User: An asparagine at the end of a strand sits in the middle of the site on this target, a right-handed parallel beta-helix repeat-containing protein from Eubacteriales.

The target sequence: FWAENCTFTRWKTGVLGYGDVWVNVIGCRFAENGTGFHFNSSGSYVTHSLFNDNTFVENDTAVLLEEVPSDEPLNFQGCRFTDNGVDIDNRCGQPVEISQAIFE

The starting nanobody: QVQLQESGGGLVQAGGSLRLSCAASGRTSSIFITGWFRQAPGKEREFVAAISWSGTTTNYADSVKGRFTISRDNAKNTVYLQMNSLKPEDTAVYYCAATNRLSSREDFPYWGQGTQVTVSS

This is the structural model for those sequences.
């Protein structure tokens, strides 16, 4: 799955990364969704996912981590979270790196 | 899920010290924040201190600043509350709490059973 410079607004779930897919989401805006982005993918042929420079505004849950197709923690580099109910819900049992993101 | 177990409570004289421990088990790597709360008889539960997973961010209630220190050991999945210069007003049941949800609201879905701290004059 690959999305770049897209906008997802007023969905129950903006995007669901499901199954055995590689996930790359770069420079996207997720606004007023129930869940902005839902990670539920084991991946198949890649060792990491790119999830950079995204903006999450007024979602009930901005990012839900159920299963993440990456062998390294997501770092949310350049991501911005504003007025969400929950910015990150980590259910995947792996740590995430949040020092490179902005929480407002 | 995450389970929390407090220990280290007891009876201590005013001016003394205690160290509380909160051992976490289960999906502990999903934890963003661990904190301590306390509840005295007849009072509402109040925030005491919190520490981020990285250990770089700590917060304290005004009533304990300078006397209590929160710290953590991720290798042991344990958070500590060092309580110095204890006062009778610190008498309470102390609860450990943790969250896997990063939000601006203090939403702690996981709680321990509590440990009693009694400070005699």
């Amino acid at each position: 799955f690959w999305a770049e410079n897209c906008t997802f607004t007023r969905w129950k779930t903006g995007v669901l990364g499901y199954g055995d897919v590689w996930v790359n989401v770069i420079g996207c805006r997720f606004a007023e969704n129930g869940t902005g982005f839902h990670f539920n993918s084991s991946g198949s042929y890649v060792t990491h996912s790119l999830f950079n420079d995204n903006t999450f505004v007024e979602n009930d849950t901005a990012v839900l981590l159920e299963e993440v197709p990456s062998d390294e923690p997501l770092n949310f580099q350049g991501c911005r979270f504003t007025d969400n109910g929950v910015d990150i819900d980590n259910r995947c049992g792996q740590p995430v790196e949040i020092s490179q993101a902005i929480f407002e | 899920q995450v389970q929390l177990q407090e220990s280290g409570g007891g009876l201590v004289q005013a001016g003394g010290s205690l160290r509380l421990s909160c051992a976490a088990s289960g999906r502990t790597s999903s934890i963003f924040i661990t904190g301590w709360f306390r509840q005295a008889p007849g009072k509402e539960r109040e925030f005491v201190a919190a520490i981020s997973w990285s250990g770089t961010t700590t917060n304290y209630a005004d009533s304990v600043k300078g006397r209590f220190t929160i710290s953590r050991d991720n290798a042991k999945n344990t958070v500590y509350l060092q309580m110095n210069s204890l006062k009778p007003e610190d008498t309470a049941v102390y609860y450990c709490a943790a969250t896997n949800r990063l939000s601006s609201r203090e939403d702690f879905p996981y709680w321990g059973q509590g440990t009693q701290v009694t400070v005699s004059s």

How do they meet?

Advisor: All structures and binding effects here are computed, not measured. Numbering runs sequentially along each chain, without an antibody scheme.

That asparagine is target N90. The nanobody's CDR3 lies along its strand: binder N100 hydrogen-bonds to target D89 and the N90 backbone, while binder L102 pairs backbone to backbone with target D87 and I88. From CDR1, binder S30 and F32 rest against target N90, and binder R27 and S29 reach the following loop.

User: What does R101L/S104A do in the nanobody's CDR3?

Advisor: It is predicted to boost binding. Binder R101 packs against target V86; leucine keeps that contact and adds target D89, plausibly fitting the strand more snugly. Position 104 has no steady contact either way. Binder R27 also gains packing on target C92 and G93, and binder S30 bonds to the G93 backbone. Neither edit can be credited alone, and both enter the working design.

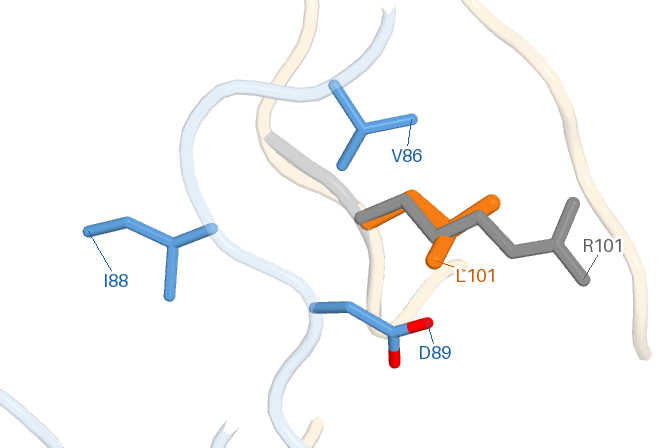
R101L beside target V86, I88 and D89, with the old side chain gray, the new one orange and target residues blue. Each close-up shows one of several predicted models, with close polar atoms joined by dashes; the text counts only contacts that most of the models share.

User: And F108Y, further along CDR3?

Advisor: Predicted binding is essentially unchanged. Neither ring steadily touches the target, so the added hydroxyl has no evident partner there. Binder R27 loses its contact with target C92, and binder S30 its bond to target G93, at no apparent cost. F108 stays.

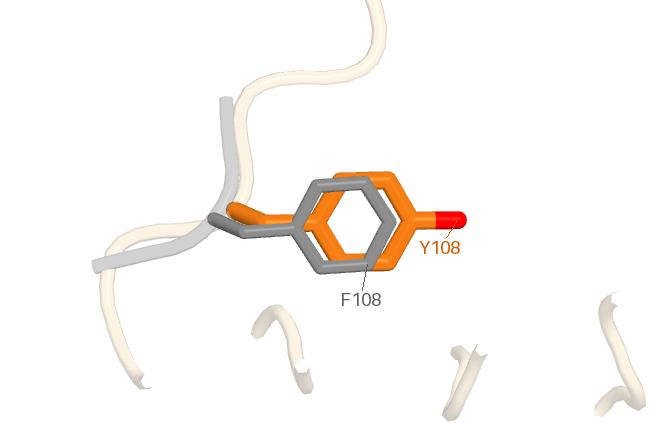
F108Y, with no target residue near enough to draw.

User: What about R27V/L101I, spanning CDR1 and CDR3?

Advisor: The modelled interaction gets much weaker, with no reliable binding pose. Valine cannot reproduce binder R27's hydrogen bond to the target R91 backbone, and isoleucine's branching may sit badly against target V86 and D89. Either could be responsible, and both are dropped.

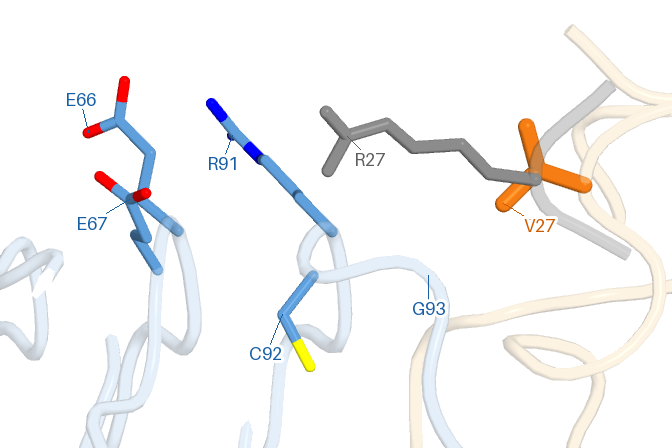
R27V near target R91, C92 and G93.

User: How does F32Y in CDR1 fare?

Advisor: It is a far poorer predicted binder, and its placement becomes uncertain. Binder F32 nestles against target I88, N90 and V96. That largely greasy patch probably has little room for a hydroxyl, which is also costly to bury unpaired. Phenylalanine stays.

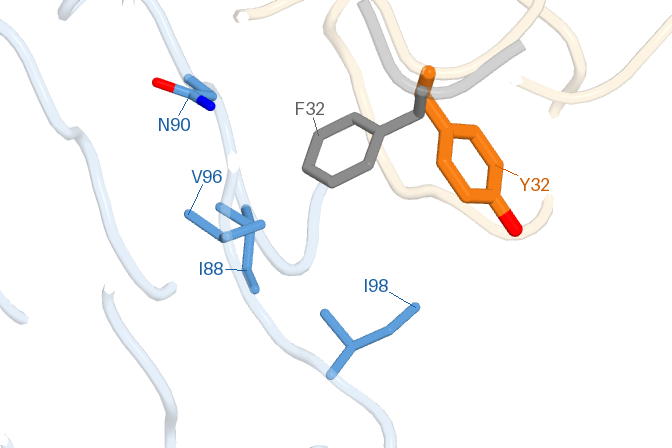
F32Y among target I88, N90, V96 and I98.

User: Next, S30L/R105Q?

Advisor: This pair is expected to reduce affinity sharply and is set aside. No convincing complex emerges. Binder S30 tucks against target N90 and bonds to the G93 backbone, whereas binder R105 only grazes target G85. That makes the bulky, nonpolar leucine the likelier cause.

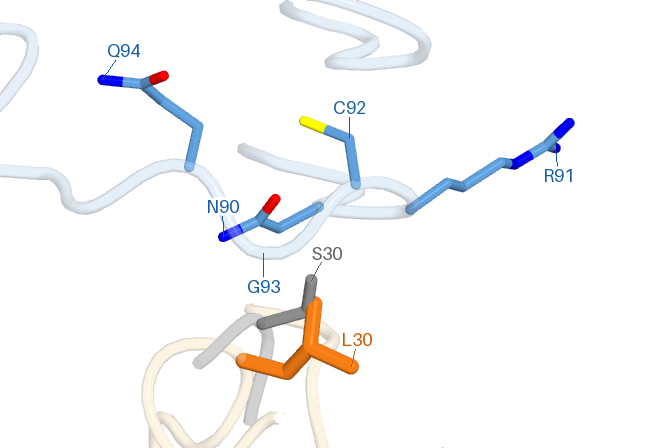
S30L near target N90, C92 and G93.

User: What happens with L102M/S103R in CDR3?

Advisor: Predicted binding falls steeply, leaving no dependable pose. Binder L102 packs against target I88, I98 and F103, a hydrophobic cluster that flexible methionine may fill less well. Arginine also puts a long, charged chain where binder S103 meets target V86. Neither edit is kept.

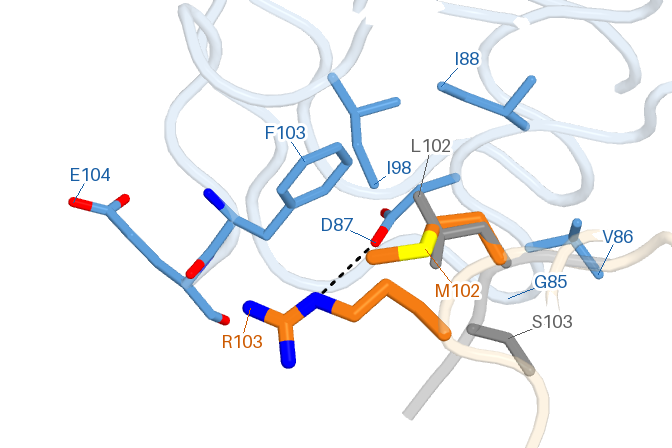
L102M/S103R by target V86, I88, I98 and F103.

User: And S30D/N100Y?

Advisor: The modelled interaction becomes far weaker, so the working design stands. The variant has no trustworthy placement. Tyrosine lacks the compact amide of binder N100, which bonds along target D89 and N90. Aspartate at binder position 30 may meanwhile be repelled by the target's backbone oxygens.

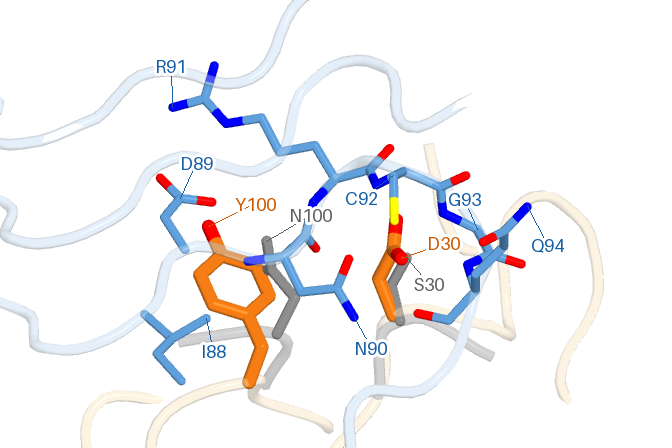
N100Y/S30D overlaid on the earlier design's pose, near target D89, N90 and G93.

User: What does the next round, L101W/L102R, give?

Advisor: A much poorer predicted binder, with no settled pose. Tryptophan may be too large for binder L101's seat on target V86 and D89, and arginine brings charge to the hydrophobic cluster around target I88. Both leucines remain.

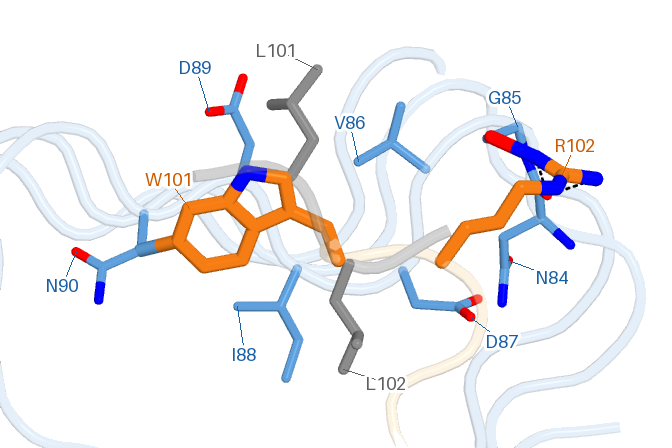
L102R/L101W along target V86, D87, I88 and D89.

User: How about S30R alone?

Advisor: It is predicted to diminish binding greatly and is rejected. The complex no longer models convincingly. This time the loss belongs to binder position 30, suggesting that serine's niche between target N90 and G93 cannot take so long a side chain.

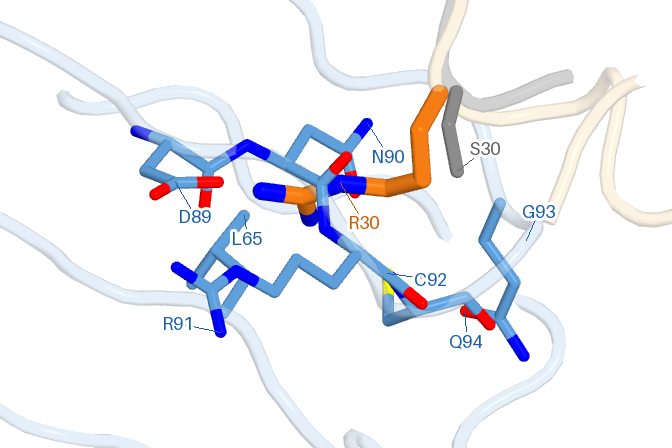
S30R superimposed on the earlier design's pose, near target N90, R91 and G93.

User: And S29I/L102F?

Advisor: Expected affinity drops heavily, and the pose is uncertain. Binder S29 lies against target Q94, where isoleucine adds bulk. Phenylalanine keeps position 102 hydrophobic, but its rigid ring may not fit among target I88, I98 and F103. Both are discarded, with the cause unresolved.

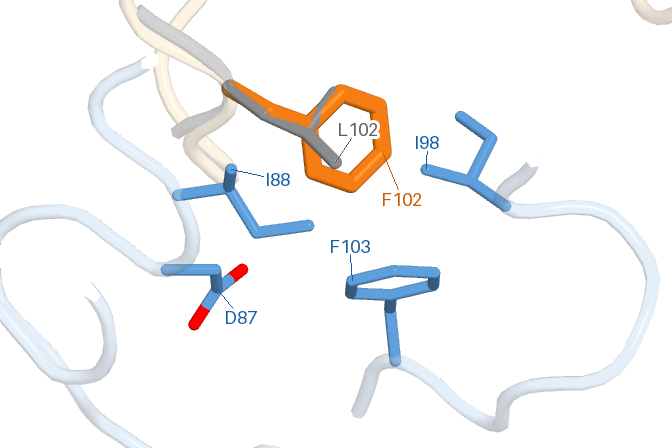
L102F facing target I88, I98 and F103.

User: What about S29N/N100R?

Advisor: The modelled interaction is much weaker, without a credible docking arrangement. Arginine could in principle pair with target D89, but probably overshoots the short hydrogen bonds of binder N100. Asparagine may also crowd target Q94. Neither carries forward.

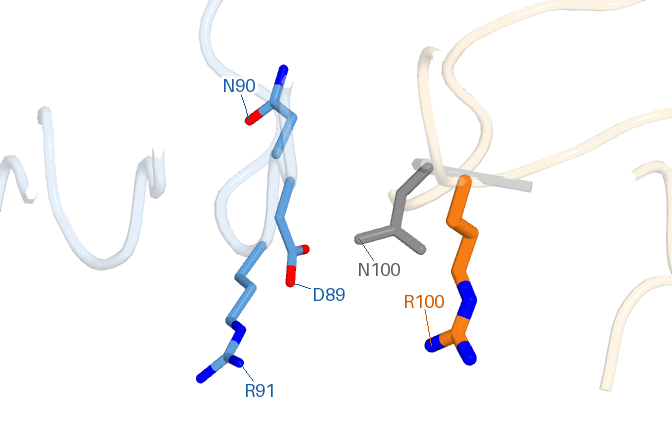
N100R beside target D89, N90 and R91.

User: What does S29G do in CDR1?

Advisor: It is expected to enhance affinity and joins the working design. Serine's packing on target Q94 gives way to glancing contact with target N90, G93, Q94 and P95. Binder S30 gains a hydrogen bond to target N90, though binder R27 slips off target C92. Glycine plausibly lets the loop settle closer.

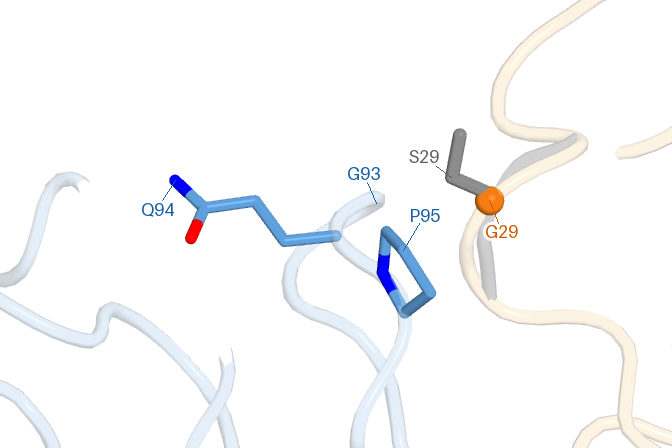
S29G next to target G93, Q94 and P95.

User: And S103Q/E106P in CDR3?

Advisor: This makes a better predicted binder, and both edits are kept. Binder Q103 preserves serine's packing on target V86 and reaches far enough to bond with the target G85 backbone. Position 106 has no steady contact before or after, although proline might stiffen the loop. Their contributions cannot be separated.

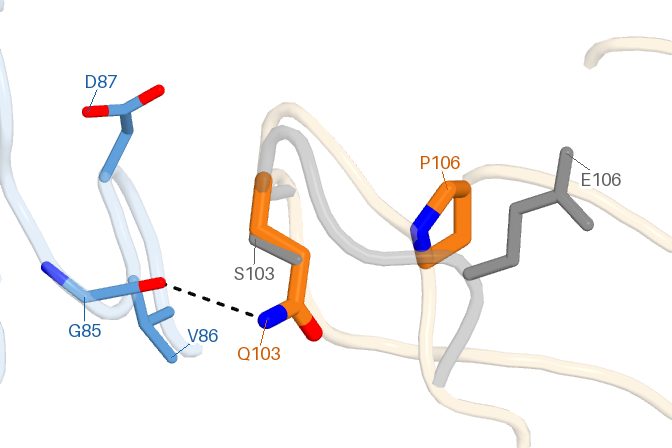
S103Q/E106P with target G85, V86 and D87.

User: How does G29Y compare?

Advisor: It is predicted to diminish binding severely. Tyrosine packs against target G93, Q94 and P95, which glycine only brushes, but binder S30 loses its hydrogen bonds to target N90 and G93. The ring seems to prop the loop away, so added contact can cost a neighbor its grip. Glycine stays.

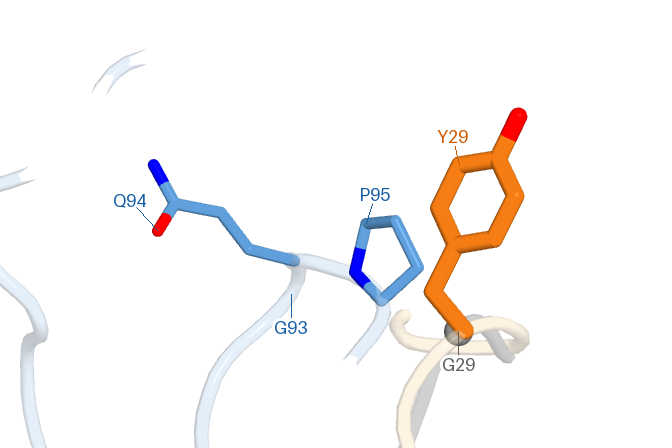
G29Y against target G93, Q94 and P95.

User: What about N100G/L102R?

Advisor: Modelled binding weakens drastically, and no reliable pose remains. Glycine removes the binder side chain that bonds to target D89, while arginine replaces the leucine contacting target I88, I98 and F103. Either could undo the strand pairing, and neither is adopted.

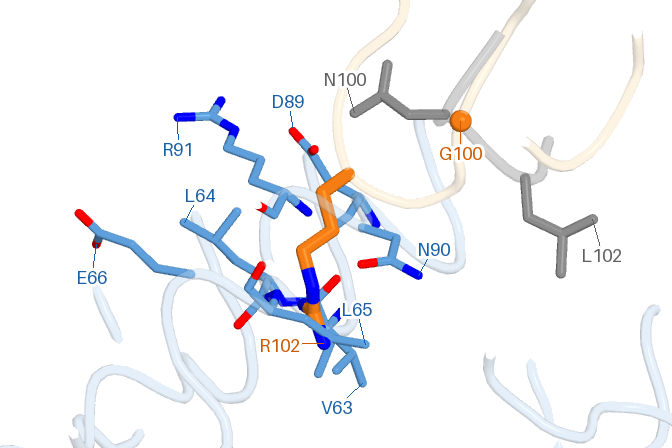
L102R/N100G laid onto the earlier design's pose, near target D89, N90 and R91.

User: And W53S/S54D, over in CDR2?

Advisor: The modelled interaction gets stronger, so both enter the working design. Binder W53 only skims target P95, and serine makes no steady contact. Neither serine nor aspartate at 54 engages the target. The contacts do not explain this gain.

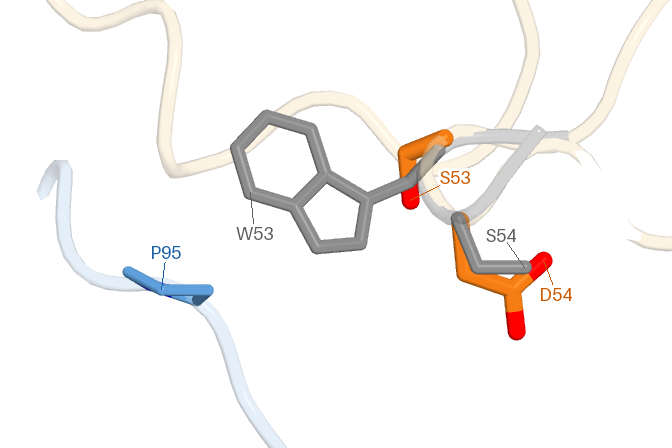
W53S/S54D with target P95.

User: What does G29S/L101R do?

Advisor: It is expected to reduce affinity substantially and is not retained. Both edits restore starting residues. Binder R101 keeps the packing on target V86 and forms a salt bridge with target D89, but sits near the like charge of target R91. Binder S29 again leans on target Q94, and binder S30 loses its bond to the target N90 backbone. Repulsion and a displaced CDR1 may together outweigh the salt bridge.

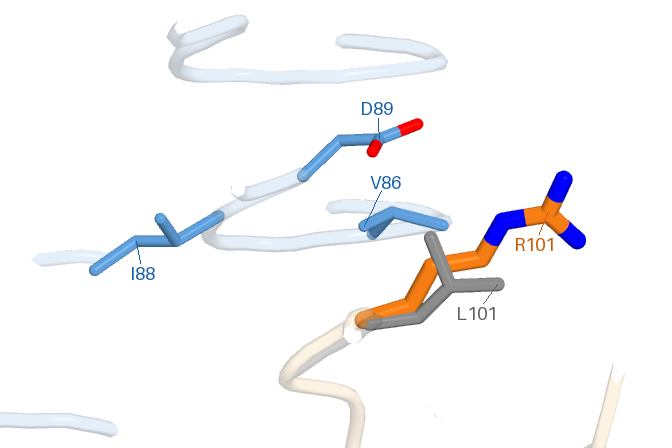
L101R beside target V86, I88 and D89.

User: And F32L/Q103L?

Advisor: The result is a far poorer predicted binder with no clear pose, so both edits are dropped. Leucine probably covers target I88, N90 and V96 less fully than binder F32's ring. At binder position 103, it could still touch target V86 but has no amide for hydrogen bonding.

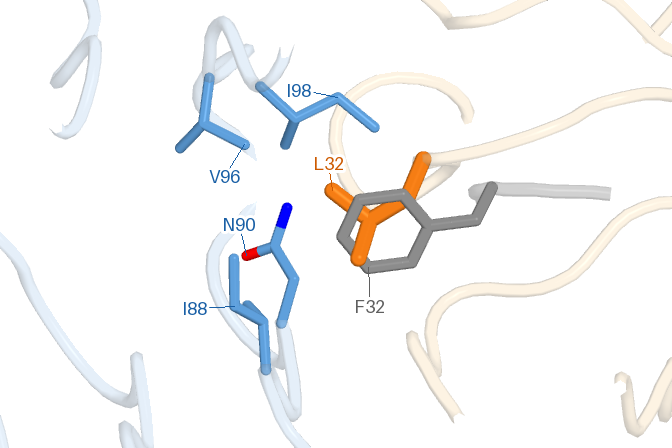
F32L among target I88, N90, V96 and I98.

User: What about S30Q?

Advisor: Predicted binding weakens. Glutamine still packs against target N90, but loses serine's hydrogen bonds to that residue and the target G93 backbone. Polarity alone seems insufficient without serine's short reach, so S30 stays.

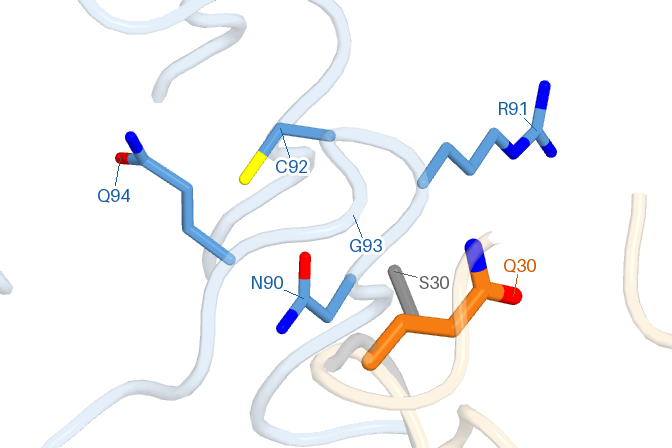
S30Q near target N90, G93 and Q94.

User: Which design is best overall?

Advisor: The one carrying S29G/W53S/S54D/R101L/S103Q/S104A/E106P. It is a far better predicted binder than the start, with a confidently modelled interface.

Its sequence: QVQLQESGGGLVQAGGSLRLSCAASGRTGSIFITGWFRQAPGKEREFVAAISSDGTTTNYADSVKGRFTISRDNAKNTVYLQMNSLKPEDTAVYYCAATNLLQARPDFPYWGQGTQVTVSS

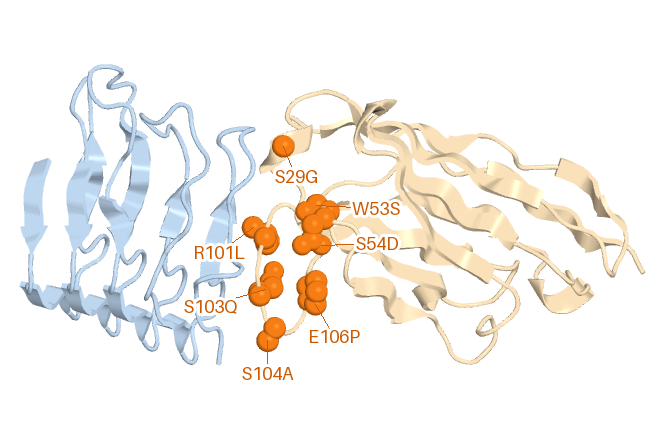
The final complex, target pale blue and binder pale orange, with side chains that differ from the start as orange spheres.

User: So what does this target want from a binder?

Advisor: The predictions favor a CDR3 that pairs with the target strand from D87 to N90. Binder N100 supplies a compact amide for hydrogen bonds, and L102 fits against target I88, I98 and F103, though both were only changed alongside other edits. Uncharged leucine suits binder position 101, over target V86 and D89. Glutamine at 103 also rests on target V86, although its bond to G85 does not persist in the final model.

In CDR1, they favor glycine at 29, a small hydrogen-bonding serine at 30, and phenylalanine at 32 against target I88, N90 and V96, with binder R27 bonding to the target R91 backbone.

They argue against bulk at binder positions 29 and 30 and a hydroxyl on the ring at 32. More tentatively, they disfavor arginine at 100 through 103, even with the acidic target D89 nearby.